# Fitting a minibinder to a thioesterase domain

The starting design is an 81-residue minibinder with a short N-terminal strand followed by helices. It has no well-defined position on its target, a thioesterase domain-containing protein from Alphaproteobacteria, so none of its contacts can be trusted at the outset.

Target sequence: MTEKSAFTLLHPLRVRWAECDAQGIVFNVNYFLYFDVGMTEWLRALGFGGGAMLEFYTVHAEADYKGSARFDEMIHIGMRCARLGRTSMTLEAAIFRGDDVLTQGKLVYVHAEPKTQTKTPLPEDFVARVLEFEKTAPERG

Starting binder: SRMVLNAKQKQEAYGLARAQNKMMLVIKEVSVEYGVPPKLELQMKYFLQEELKKLIGDVSKKELKKFRKKLLKMVAEYNAQ

The two are predicted to dock like this:
């Protein structure tokens, strides 16, 4: 079971009417947009938001749906780095309602130069900041 | 249940998410403009779900205008009852 306490980054979001289907629950693909919100806020919290934003390319994304978020509910988007490679990283995401996990995510990103799109090592200052930020040390490799 | 996506599939899923959001806003716009009752608005949401099955990614402006026209037809039919 994914523990809410494992996440330093927890971003609150109120579910909006447009995100929900006819049953009043969040349409499954919208959870990937929530993960992107979490990724953006995670980078911001590390000091890499806005004009300092690094270029990451998604090469893998998955979601495991455990329960449903409903219109007007307050959810929290948890985002943490689980693995740091040389040019890549794996983030784990979770969507909580209170302490209940509704959705789990796994996203693999590759760092690349914007102009050439060539894989490039994760910056040393970024890696150092992630290691300071996360409650559980990311796996290396 | 579980969904696993490669990079292309993630972009297609984002497109579907944007399409769903755009179509839901059109439903709300029509609902406010024409005073659509809750039962009809729910029927519009079910119609939206069926329309999404026909899409791979995002919806075009032309497709949105066509969707809106179909919603207006639903309003007319409901009021004729």
């Amino acid at each position: 079971m994914t523990e809410k306490s494992a996440f330093t980054l927890l971003h609150p979001l109120r579910v909006r009417w447009a995100e929900c289907d006819a049953q009043g629950i969040v349409f499954n693909v919208n959870y990937f947009l929530y993960f992107d919100v979490g990724m953006t806020e995670w980078l911001r919290a590390l000091g890499f938001g806005g004009g300092a934003m690094l270029e990451f390319y998604t090469v893998h994304a998955e979601a495991d749906y455990k329960g449903s978020a409903r219109f007007d509910e307050m959810i929290h988007i948890g985002m943490r780095c689980a693995r740091l490679g040389r040019t890549s990283m794996t983030l784990e995401a979770a969507i909580f309602r209170g302490d209940d996990v509704l959705t789990q995510g796994k996203l693999v990103y590759v760092h690349a130069e914007p102009k050439t799109q060539t894989k490039t090592p994760l910056p040393e200052d970024f890696v150092a900041r992630v290691l300071e930020f996360e409650k559980t040390a990311p796996e290396r490799g | 249940s579980r969904m696993v996506l490669n990079a292309k599939q993630k972009q297609e899923a984002y497109g579907l998410a944007r399409a769903q959001n755009k179509m839901m806003l059109v439903i709300k716009e029509v609902s406010v403009e024409y005073g659509v009752p809750p039962k009809l608005e729910l029927q519009m949401k079910y119609f939206l779900q069926e329309e999404l099955k026909k899409l791979i990614g995002d919806v075009s402006k032309k497709e949105l205008k066509k969707f809106r026209k179909k919603l207006l037809k639903m309003v007319a039919e409901y009021n004729a009852q």

All structures and rankings here come from computer prediction, with nothing measured at the bench. Each variant makes one mutation in the incumbent, the best design so far, and is ranked against it.

## The binder's strand and helices

M3K replaces a methionine in the binder's strand, which has no dependable target partner, with lysine. The variant ranks worse. It has no settled pose either, so contacts cannot tell us why a charged tip does less well than a nonpolar one.

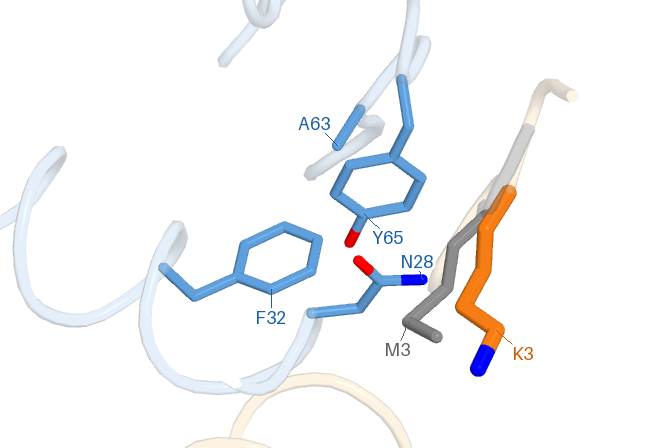
M3K beside target N28, F32, A63 and Y65, with the old side chain in gray, the new one in orange and target residues in blue. Each close-up shows one of several predicted models, with close polar atoms joined by dashes; a bond that most other predictions lack is treated as absent in the text.

In the binder's first helix, Y14K swaps a tyrosine of uncertain contacts for lysine. This ranks worse than the start. A broad aromatic ring has become a flexible, charged chain, and the binder's placement remains unclear.

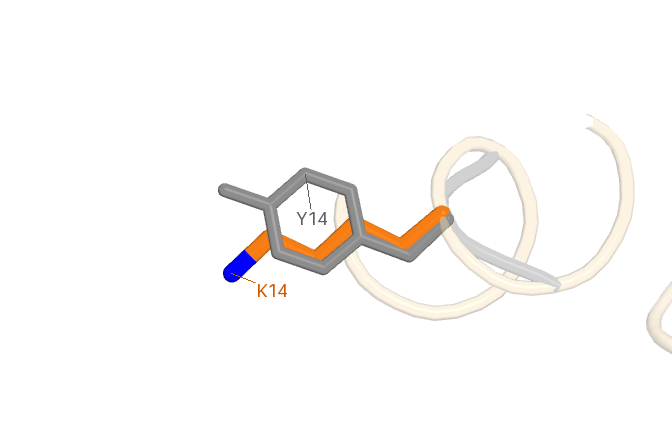
Y14K, with the old binder laid onto the new pose and no target residue near enough to draw.

A17M lengthens an alanine in the same helix, again with no established partner. It ranks worse. Methionine needs much more room, so crowding is possible, but there is no reliable pose to check that against.

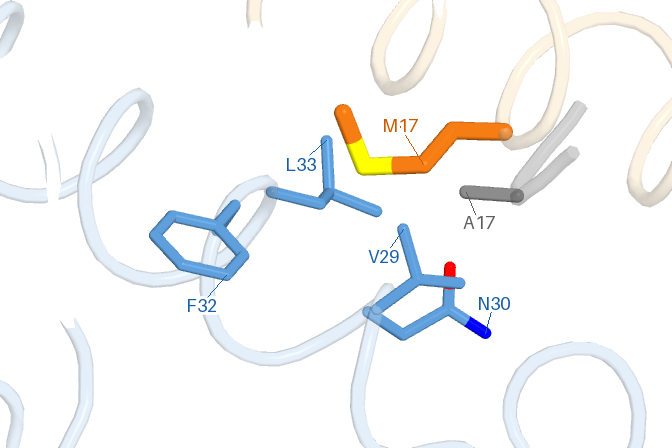
A17M with target V29, N30, F32 and L33.

Back on the strand, M3H puts histidine in place of the unplaced methionine. The result is a worse ranking and still no firm pose. Both lysine and histidine are more polar than methionine, which suggests that position 3 prefers a greasy side chain.

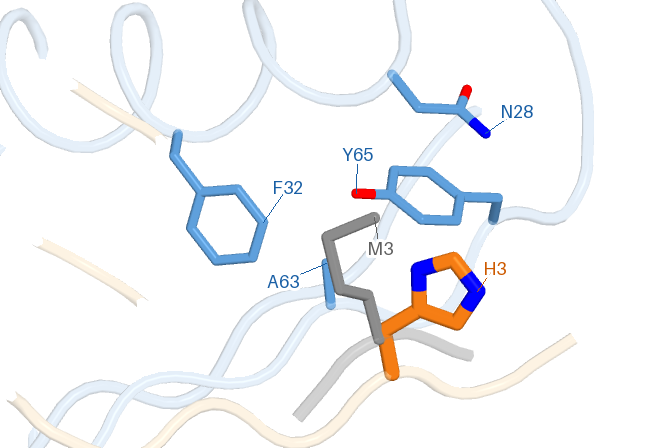
M3H with target N28, F32, A63 and Y65.

Q20L exchanges a first-helix glutamine, whose partners are unknown, for leucine. The variant ranks worse. Leucine gives up side-chain hydrogen bonding, although with the docking unresolved that is only a candidate explanation.

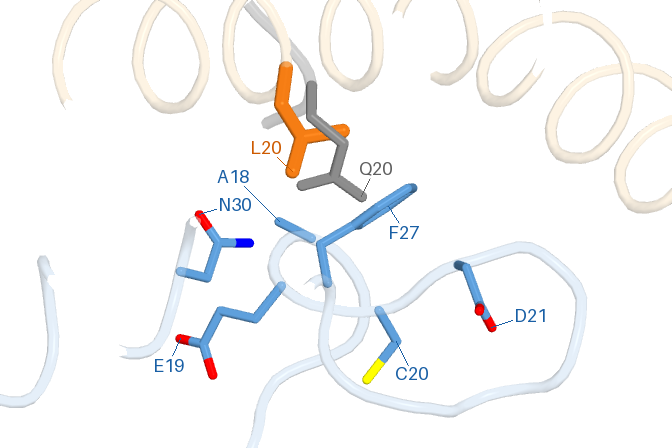
Q20L with target A18, E19, C20, D21, F27 and N30.

Farther along that helix, K28I turns a lysine with no assignable contact into isoleucine. It too ranks worse. The new side chain is shorter, branched and uncharged, and the uncertain pose leaves open which difference matters.

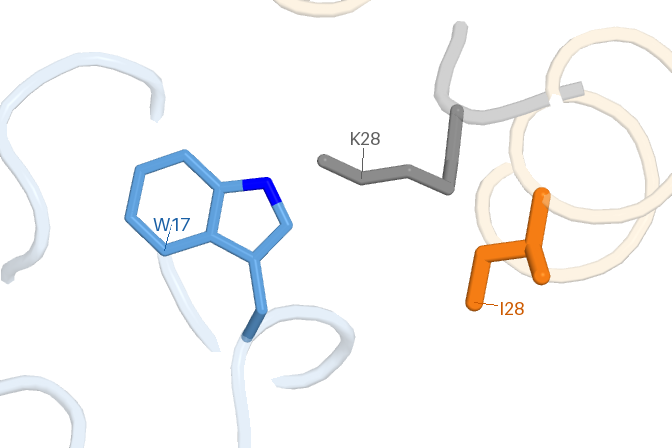
K28I with target W17.

A13L enlarges another first-helix alanine whose target neighbors are undetermined. The design ranks worse and stays poorly placed. As at position 17, the added bulk may be hard to accommodate.

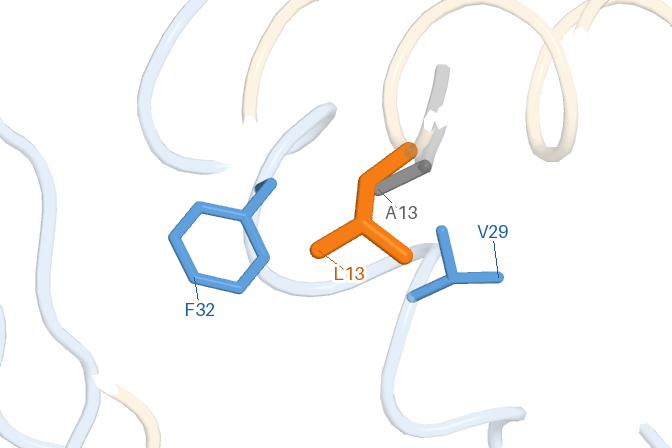
A13L with target V29 and F32.

In the binder's second helix, Y46G removes the side chain of a tyrosine with no trustworthy contacts. This variant ranks worse, again without a clear pose. Glycine both removes packing surface and tends to destabilize helices, and either effect could contribute.

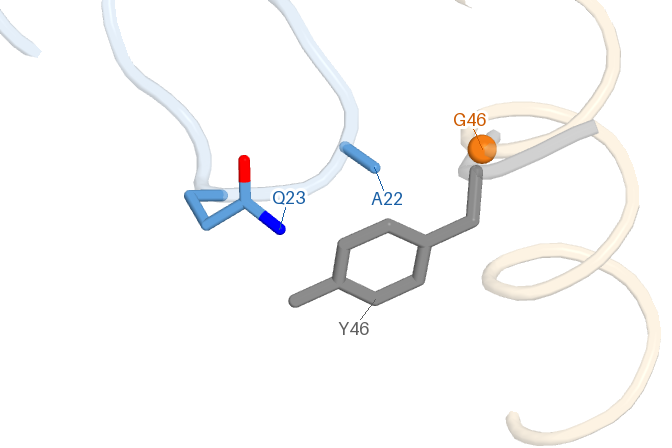
Y46G with target A22 and Q23.

The starting design is still the incumbent when Q20H replaces the unplaced first-helix glutamine with histidine. The variant ranks far better and becomes the incumbent. The binder now adopts a well-defined pose, in which H20 hydrogen-bonds to the backbone of target A18 and C20 and rests against target D21 and F27.

Here a target helix gives way to a loop, the kind of place where backbone groups are often free to take a partner. Histidine probably suits it by combining polar atoms with a flat, rigid ring. That would fit all three residues tried: leucine can pack but cannot make these bonds, while glutamine can hydrogen-bond but is more flexible and has no ring.

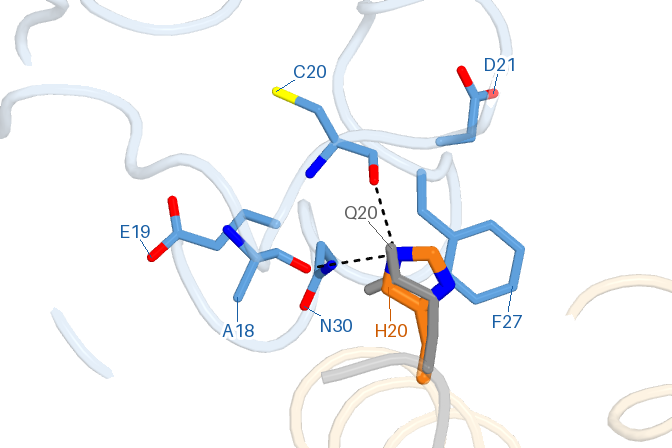
Q20H with target A18, E19, C20, D21, F27 and N30.

## The target's strand and neighboring helix

With H20 carried forward, V4R changes a valine on the binder's strand that lies against target E62. The ranking is about the same, and the incumbent keeps valine. Arginine preserves the packing and adds a salt bridge to E62. The attraction may be offset by the cost of taking water away from the charges and restraining a long side chain.

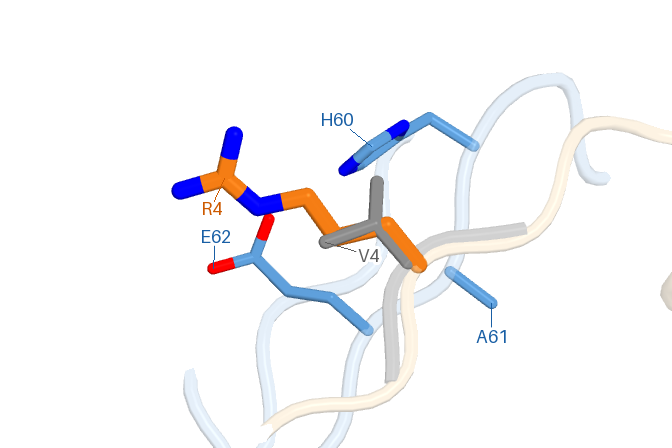
V4R with target H60, A61 and E62.

Y14K is now made in the H20 background, where the binder's tyrosine leans on L33 and D36 of a target helix. It ranks far worse, and the binder loses its defined pose. Lysine might in principle pair with D36, but it apparently cannot replace the ring's broad packing surface. That reading also fits its poorer showing in the starting design.

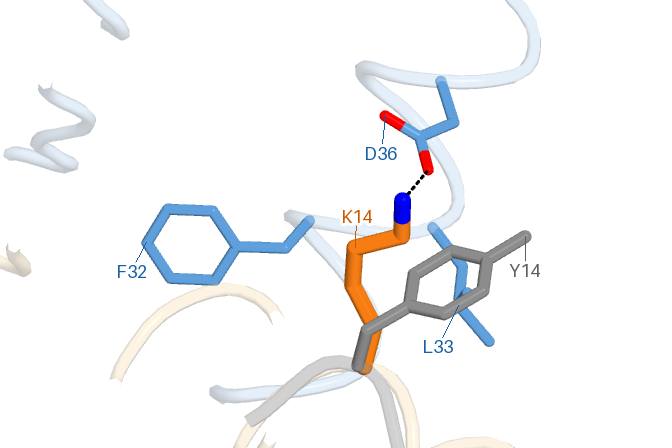
Y14K with target F32, L33 and D36.

## The binder's helices and the target's W17 to F27 stretch

L48Q puts glutamine in place of a second-helix leucine that makes no consistent contact with the target. The variant ranks better and takes over as incumbent. Q48 has no regular target partner either, but elsewhere binder L16 now meets target F27. The mutation may subtly alter how the binder's helices sit together, though direct contacts do not explain the gain.

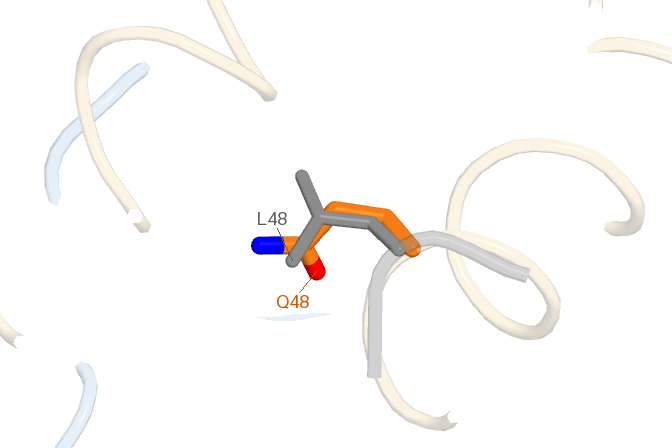
L48Q, with no target residue near enough to draw.

In the design carrying H20 and Q48, K28L replaces a first-helix lysine that lies against target W17. The ranking is far worse, and the pose is no longer reliable. Leucine might seem a natural partner for tryptophan, but lysine can lay a longer chain along the ring, and its positive charge can favor an aromatic face. Isoleucine also did poorly here, so reach or charge probably matters more than hydrophobicity.

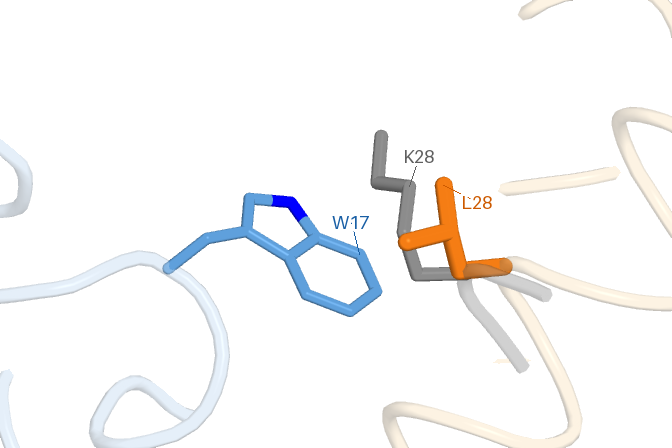
K28L with target W17.

Q49L changes a second-helix glutamine that hydrogen-bonds to Q23 in the target's loop. This one ranks worse. Leucine finds no lasting target contact, and the packing between binder L16 and target F27 disappears too. The hydrogen bond likely helps hold this side of the binder against the loop.

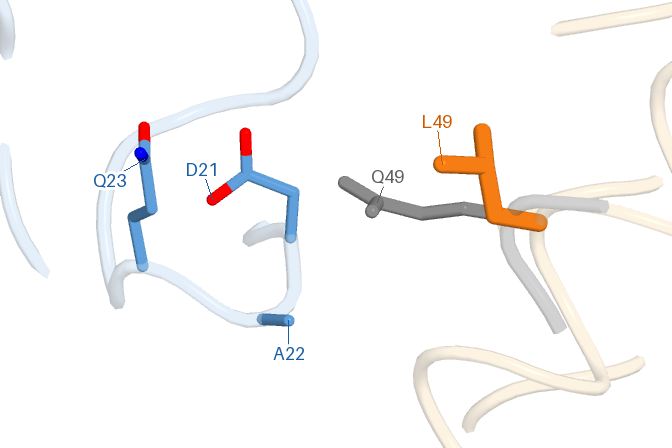
Q49L with target D21, A22 and Q23.

## The first helix and the target's helix-strand surface

Near the beginning of the binder's first helix, K10L replaces a lysine that touches T58 and A61 on the target's strand. The variant ranks better and is the new incumbent. L10 keeps both contacts and also reaches target F32, while binder R18 comes to rest on target L33.

Lysine was serving as a packing residue here, and leucine probably fills the space between strand and helix better without bringing a charge close to nonpolar groups. The same substitution fared very differently at position 28, so its value depends on the surroundings.

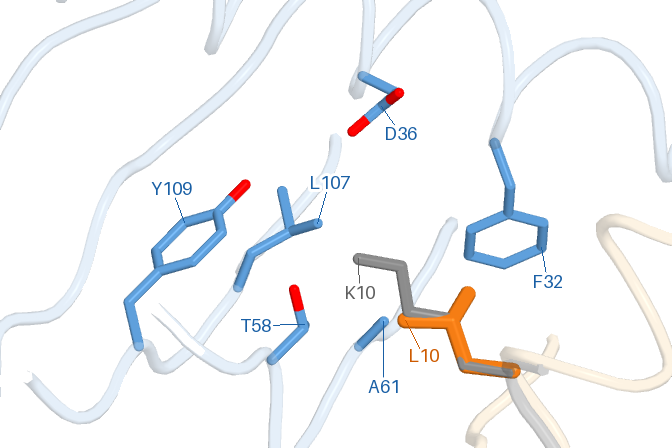
K10L with target F32, D36, T58, A61, L107 and Y109.

With L10 retained, R18T shortens the first-helix arginine that touches target L33. The ranking is essentially unchanged, so the incumbent stays. Threonine makes no persistent target contact, which suggests that the arginine's contact with L33 adds little.

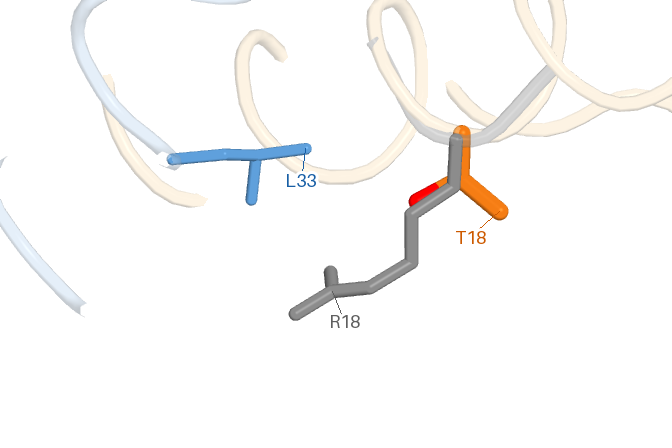
R18T with target L33.

## The whole interface

The best design overall carries K10L, Q20H and L48Q. It ranks far better than the start, and its interface is predicted with confidence.

Final binder: SRMVLNAKQLQEAYGLARAHNKMMLVIKEVSVEYGVPPKLELQMKYFQQEELKKLIGDVSKKELKKFRKKLLKMVAEYNAQ

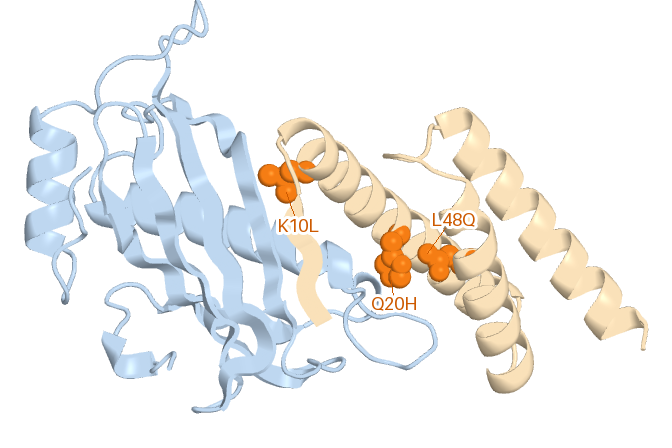
The final complex, with the target in pale blue, the binder in pale orange and the side chains changed by K10L, Q20H and L48Q as orange spheres.

The predictions favor a binder that pairs a strand with the target's strand and lays a helix across the adjoining surface. Binder S1, M3 and L5 make backbone hydrogen bonds to target Y65, A63 and A61, respectively. Binder M3, L5, L10 and Y14 gather around target F32, and the variants support nonpolar side chains at 3 and 10 and an aromatic ring at 14. Small residues are preferred at 13 and at 17, where alanine sits against target V29, N30 and L33.

Around the target's loop, the favored chemistry is more polar. Histidine at binder position 20 gives the largest predicted gain, bonding to the backbone while packing against target D21 and F27. Glutamine at 49 supplies a hydrogen bond to target Q23, and lysine at 28 suits target W17. In the second helix, tyrosine at 46 touches target A22 and is preferred to glycine, while glutamine at 48 appears to help indirectly.

The predictions argue against lysine or histidine at binder position 3, lysine at 14, extra bulk at 13 or 17, and branched hydrophobic residues at 20, 28 or 49. Positions 4 and 18 look more tolerant, since gaining a salt bridge at one or losing a contact at the other leaves predicted binding about the same.